Interviewer: The target is bacterial excinuclease ABC subunit C, possibly one domain of it: MVLKTMKEKKYFTYMLRCCDNSLYSGYTTDLQKRLETHNEGKGAKYTRSRLPVTLVWYKEWKDEHTARSEEIKMKRLTKEQKEEK

The starting nanobody, numbered sequentially rather than by an antibody scheme, is: EVQLVESGGGLVQPGGSLRLSCAASGFSDFYLYDIHWVRRAPGKGEELVARLNSFFDTTYYADSVKGRFTISADISKNTAYLQMNSLRVEDTAVYYCARSNEGSARPTPNYDFDHWGQGTLVTVSS

A model of the two together, with the target as the first chain:
């Protein structure tokens, strides 16, 4: 059945540890694929100059709007506040 | 839809061992979720006993159980376990399996539970 290949959509905010010990915050629907994209040098400009990166935190949300709103909040946090996570 | 079902509780003598199971259903990618064991003893509040995040392969244990309890999971069976060794009378409690949809590479406690089971009773008595 064709429907067997469909997955329930998931929405994540996340943080990466960069090689210079900085933190990058982002949004994705697929954590592993997004991490691969960053480490292949196809991610954000910030992370491309700071490879390799590792995923260090994430949170799943029920809908895209909430997840993107939380990403915005995460980007406003100080480095010290992000490190507390 | 999401369900967590604990089992394996019972009566055991001090110094004995017991293994609790937490069978999960109703969600995919079990390894992404923090799984916790939380216990509630009569007349006491809730205590987070152990935490496992299989994606990061990180664990946390309360000081009261370190060296005696081990949390683990079988991802293919969507099941988490709590191996309890060297049991003491003060370990007597109802044990709950709880899930959080937040994960961290740090071995820190996480109290943001979105689902938990009905609990399984563990009685440690002579």
């Amino acid at each position: 059945m064709v429907l067997k290949t469909m997955k329930e959509k998931k929405y994540f905010t996340y943080m990466l540890r960069c090689c210079d010990n900085s933190l990058y915050s982002g949004y994705t629907t697929d954590l592993q694929k997004r991490l691969e994209t960053h480490n292949e040098g196809k991610g954000a400009k910030y992370t491309r100059s700071r490879l390799p990166v590792t995923l260090v935190w994430y949170k799943e949300w029920k809908d895209e709007h909430t997840a993107r709103s939380e990403e915005i909040k995460m980007k406003r946090l100080t480095k010290e506040q992000k490190e507390e996570k | 839809e999401v369900q967590l079902v604990e089992s394996g509780g019972g009566l055991v003598q001090p110094g004995g061992s017991l293994r609790l199971s937490c069978a999960a259903s109703g969600f995919s990618d079990f390894y992404l979720y923090d799984i916790h064991w939380v216990r509630r003893a009569p007349g006491k509040g809730e205590e987070l006993v152990a935490r496992l995040n299989s994606f990061f392969d990180t664990t946390y244990y309360a000081d009261s159980v370190k060296g005696r309890f081990t949390i683990s999971a079988d991802i293919s069976k969507n099941t988490a376990y709590l191996q309890m060794n060297s049991l003491r009378v003060e370990d007597t409690a109802v044990y709950y399996c709880a899930r959080s949809n937040e994960g961290s590479a740090r071995p820190t406690p996480n109290y943001d539970f979105d689902h938990w089971g009905q609990g399984t009773l563990v009685t440690v008595s002579s």

Where do they meet?

Designer: Mainly along the target's L55–E60 strand, with target K10 and E83–K85 also involved. All structures and binding effects here are computed, not measured.

Interviewer: Does Y31→Q + Y33→W + F56→Y + A105→V reduce affinity?

Designer: Yes, predicted affinity falls, so the start remains our template, the best design so far. Binder Y56 adds hydrogen bonds to the strand's backbone, but W33 loses tyrosine's bonds to target K10 and E60, and binder S28 releases K10. Those losses may dominate.

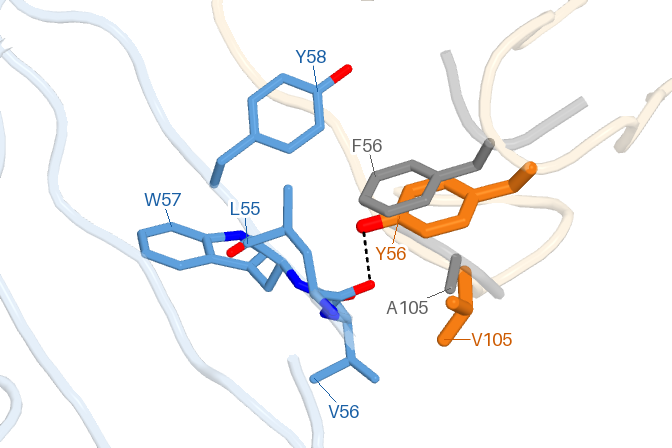
F56→Y and A105→V beside target L55–Y58, with old side chains gray, new ones orange and target residues blue. Throughout, dashed lines are the polar contacts of just the one model drawn; a bond that most other predictions lack is treated as absent in the text.

Interviewer: Does N53→S + N101→R + G103→K + R106→N destabilize the association?

Designer: Yes, it is predicted to be far less stable, with no reliable pose. In the template, N101 and G103 pair backbone to backbone with target E60 and Y58; long side chains might disrupt that.

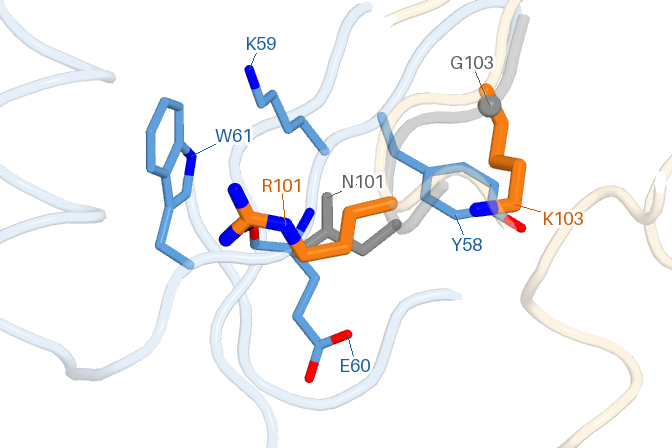
N101→R and G103→K beside target Y58–W61.

Interviewer: Which way does S28→N + L32→V + S104→F move binding?

Designer: Downward, in the prediction. Binder S28 and L32 originally hydrogen-bond to target K10 and Y58, but the variant's placement is too uncertain to show what survives.

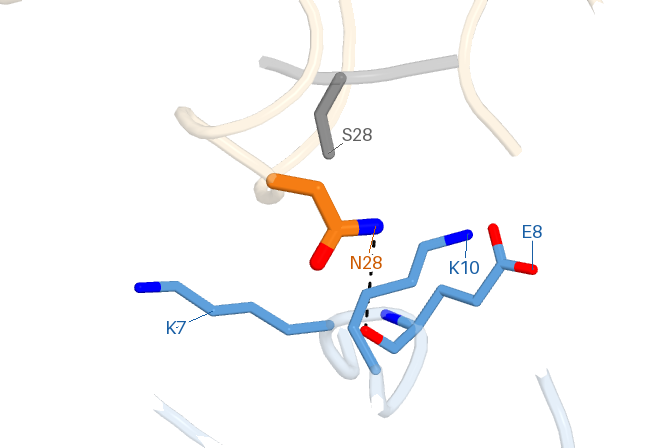
S28→N beside target K7, E8 and K10.

Interviewer: Which binds more strongly, D34→N + F55→L + N101→D + R106→W or the template?

Designer: The template, by a wide predicted margin. Its F55 rests against target L55 and Y58, and its R106 bonds to target E83's backbone. The variant has no dependable pose to compare.

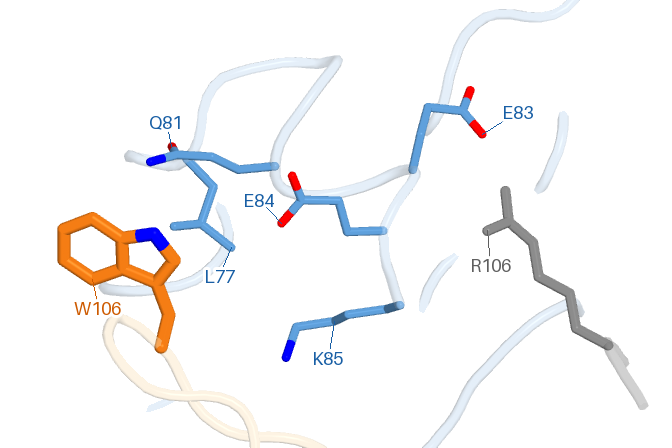
R106→W laid onto the template's pose, near target E83–K85.

Interviewer: Does F56→W + G103→W + S104→W + A105→R lower affinity?

Designer: Yes, predicted affinity drops sharply, and the geometry is unresolved. Binder G103 and A105 normally pair with the backbone of target Y58 and V56, where so much bulk probably cannot fit.

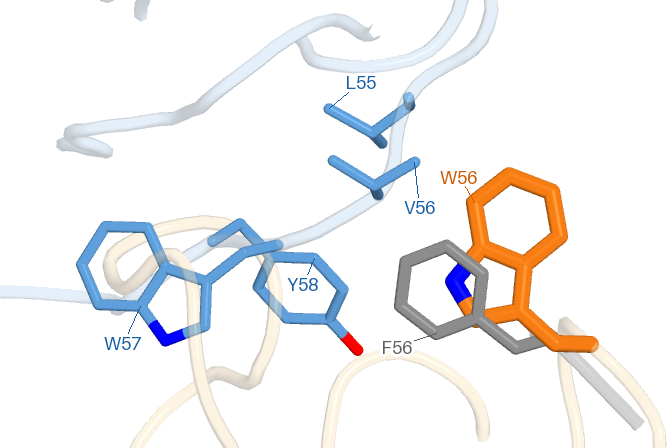
F56→W laid onto the template's pose, near target L55–Y58.

Interviewer: Is the association less stable with N101→D + R106→P?

Designer: Yes, far less in the model, which finds no clear arrangement. Aspartate might repel target E60, while proline restricts the loop and lacks arginine's reach toward target E83.

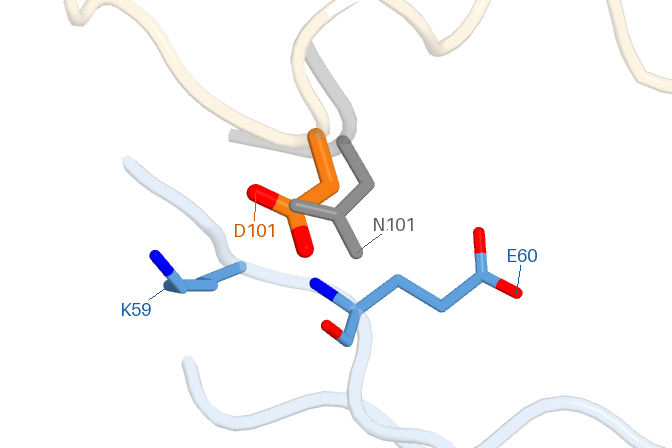
N101→D laid onto the template's pose, near target K59 and E60.

Interviewer: In which direction does A105→V + D112→E shift binding?

Designer: Upward: predicted binding improves, and this becomes the template. Binder V105 keeps alanine's backbone bond and packing with target V56, perhaps covering it better. Yet binder E112 lacks the old salt bridge to target K59, and binder D29 trades its bridge to target K10 for packing. The contacts don't clearly explain the gain.

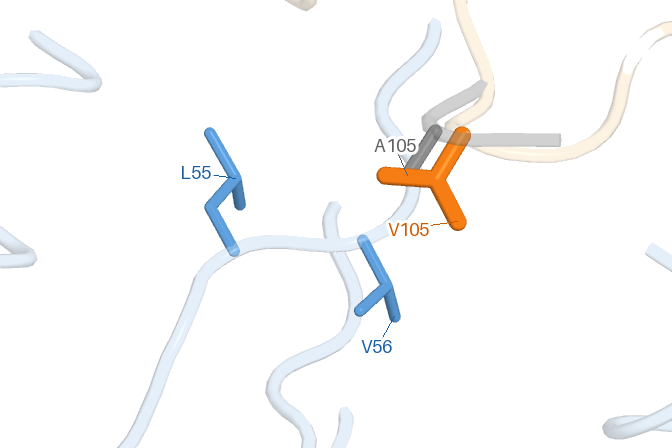
A105→V beside target L55 and V56.

Interviewer: How does Y33→K + F56→M rank against this template?

Designer: The template is predicted to bind more strongly. Binder M56 maintains the strand packing, but K33 bonds to target Q32 instead of K10 and E60. Binder S28 and L32 also lose backbone hydrogen bonds, suggesting a loosened CDR1.

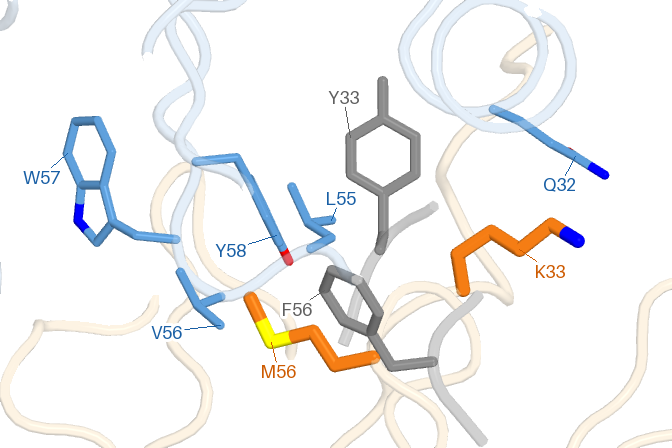
F56→M and Y33→K near target Q32 and L55–Y58, with the old binder laid onto the new pose.

Interviewer: Does S28→V + D29→T + S104→T + R106→A cost affinity?

Designer: Yes, a large loss is predicted. Binder V28 gives up serine's hydrogen bonds to target K10, and binder A106 no longer reaches target E83 or K85. Both flanks of the site seem to lose support.

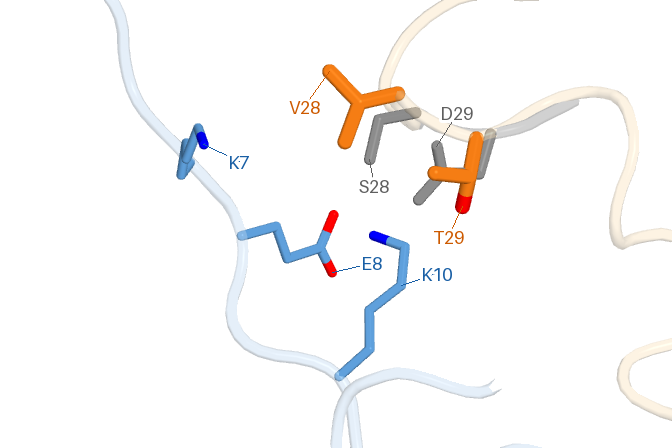
S28→V and D29→T beside target K7, E8 and K10.

Interviewer: Does N101→V + E102→I + T108→V make the complex less stable?

Designer: Yes, computed stability falls steeply. Isoleucine cannot reproduce binder E102's salt bridge to target K59 or side-chain hydrogen bonding, but without a trustworthy pose the cause stays open.

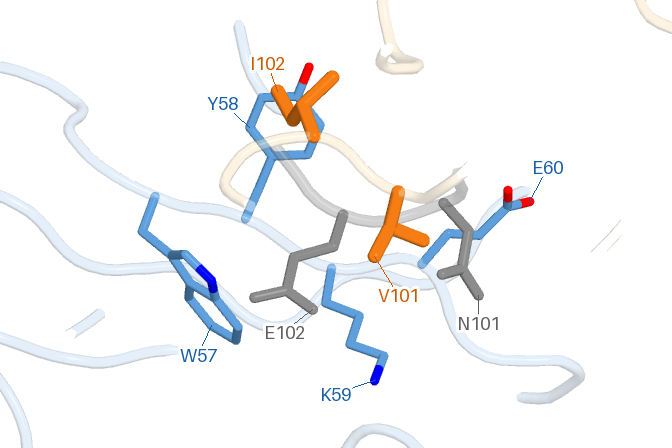
E102→I and N101→V laid onto the template's pose, near target W57–E60.

Interviewer: Where does L32→F + R106→Y take binding?

Designer: Far downward, by prediction. Binder F32 keeps contact with target L31 and Y58 but loses F12, while binder Y106 loses arginine's hold on target E83 and K85. A rigid ring may be a poor replacement for a long, flexible hydrogen-bond donor.

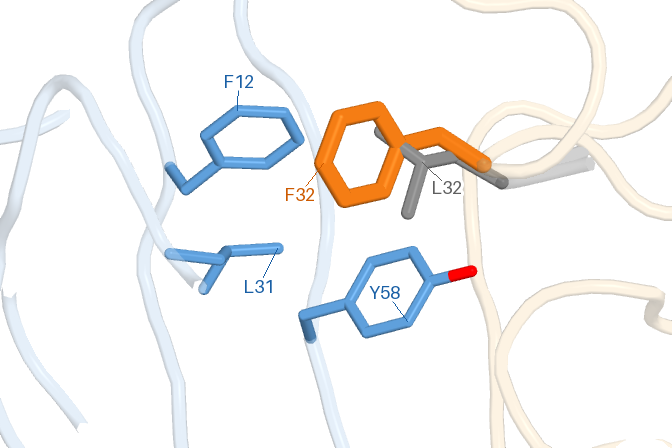
L32→F beside target F12, L31 and Y58.

Interviewer: Which is stronger, L32→V + E102→F + G103→I + V105→F or the template?

Designer: The template is expected to be much stronger. The variant cannot be placed reliably; larger side chains at binder 103 and 105 may obstruct pairing with target Y58 and V56.

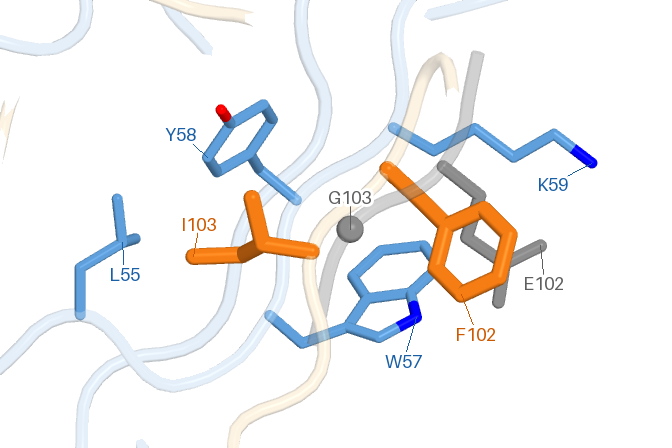
E102→F and G103→I beside target L55 and W57–K59.

Interviewer: Does D29→E + N53→I + F55→Y + N101→V reduce affinity?

Designer: Yes, predicted affinity is far lower. Isoleucine lacks the polar group binder N53 offers target Y58, though no credible pose emerges to single out a substitution.

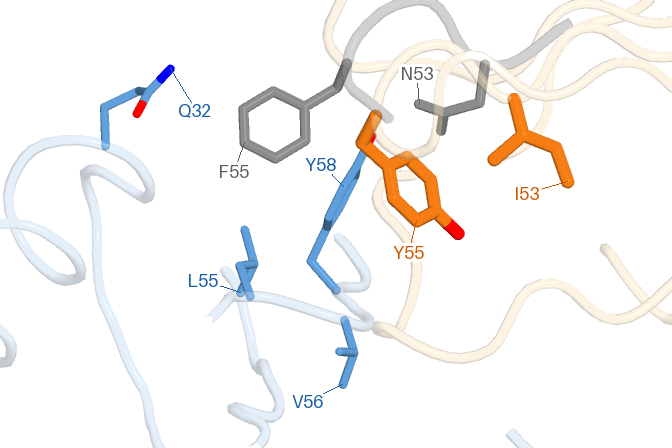
F55→Y and N53→I laid onto the template's pose, near target Q32, L55, V56 and Y58.

Interviewer: Does N101→V + E102→I + Y111→V destabilize the association?

Designer: No, it is predicted to be more stable, and this becomes the template. Binder V101 keeps the backbone pairing with target E60 and lies against K59 and E60. Binder I102 loses glutamate's polar bonds but still nestles against target W57 and K59, whose ring and hydrocarbon stem suit nonpolar partners.

The same pair fares badly alongside T108→V, so context matters. Binder 111 makes no lasting target contact before or after, and the contacts don't explain the reversal.

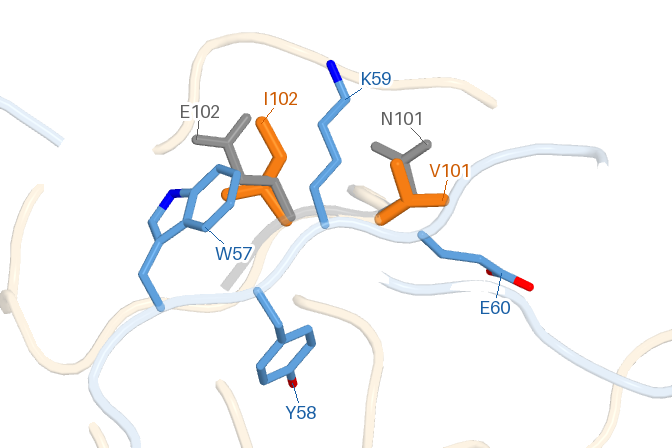
E102→I and N101→V beside target W57–E60.

Interviewer: Which way does binding go with D29→G + F56→L + T108→V?

Designer: Neither way: predicted binding is about level, so the template stays. Binder D29's salt bridge to target K7 goes, as does one the current template forms between its E112 and target K59. Binder L56 loses target V56, while binder F55 gains target L31 and Q32, perhaps compensating.

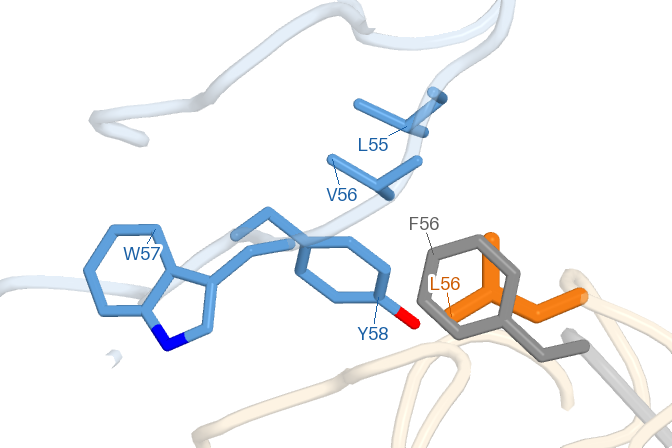
F56→L beside target L55–Y58.

Interviewer: How does D34→S + F56→L + D57→R + T108→V rank against the template?

Designer: The variant is predicted to be stronger and is carried forward. Again binder L56 holds target L55 and Y58 while binder F55 extends to target L31 and Q32. Here binder D29 remains and bridges to target K10, although binder R106 loses a bond to target K85's backbone. Binder 34, 57 and 108 have no persistent target contact, so any contribution is presumably indirect, through loop shape or charge.

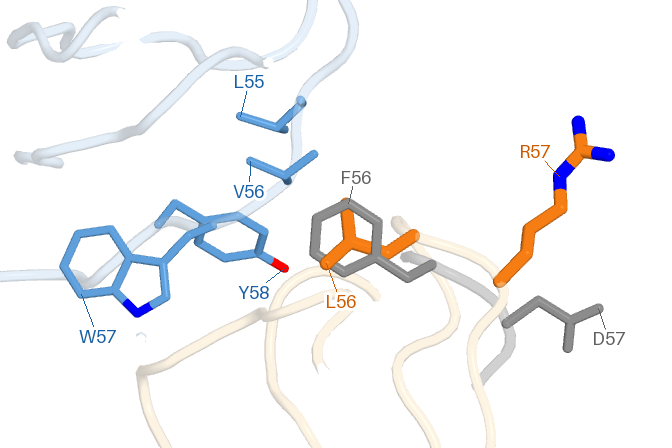
F56→L and D57→R with target L55–Y58.

Interviewer: Which design is best overall?

Designer: That one, predicted to bind far better than the start. It carries D34→S + F56→L + D57→R + N101→V + E102→I + A105→V + T108→V + Y111→V + D112→E: EVQLVESGGGLVQPGGSLRLSCAASGFSDFYLYSIHWVRRAPGKGEELVARLNSFLRTTYYADSVKGRFTISADISKNTAYLQMNSLRVEDTAVYYCARSVIGSVRPVPNVEFDHWGQGTLVTVSS

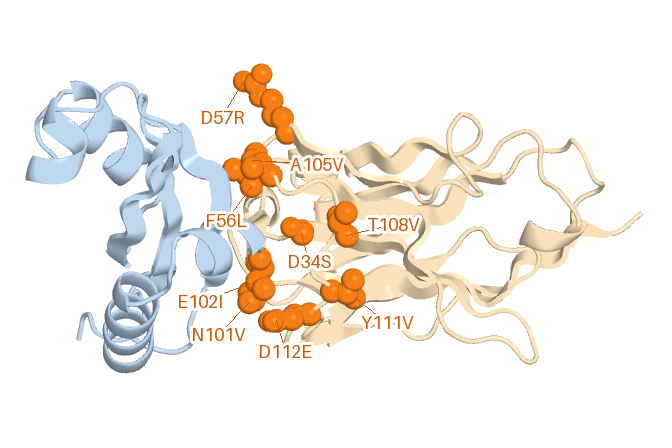
The final complex, with the target pale blue, the binder pale orange and side chains that differ from the start as orange spheres.

Interviewer: What does this target want from a binder?

Designer: The predictions favor a CDR3 whose backbone at 101, 103 and 105 pairs with target E60, Y58 and V56. That goes with glycine at binder 103 and, in a suitable loop context, modest nonpolar side chains at 101, 102 and 105. Binder F55 and a hydrophobic residue at 56 cover target L55 and Y58, while binder L32 and N53 hydrogen-bond to Y58.

At the edges they favor polar groups: binder S28 and D29 for target K10, binder Y33 for target K10 and E60, and binder R106 for the backbone around target E83–K85. They argue against crowding binder 103–105 or replacing its Y33 or R106. Since the substitutions all come in groups, each preference remains an inference.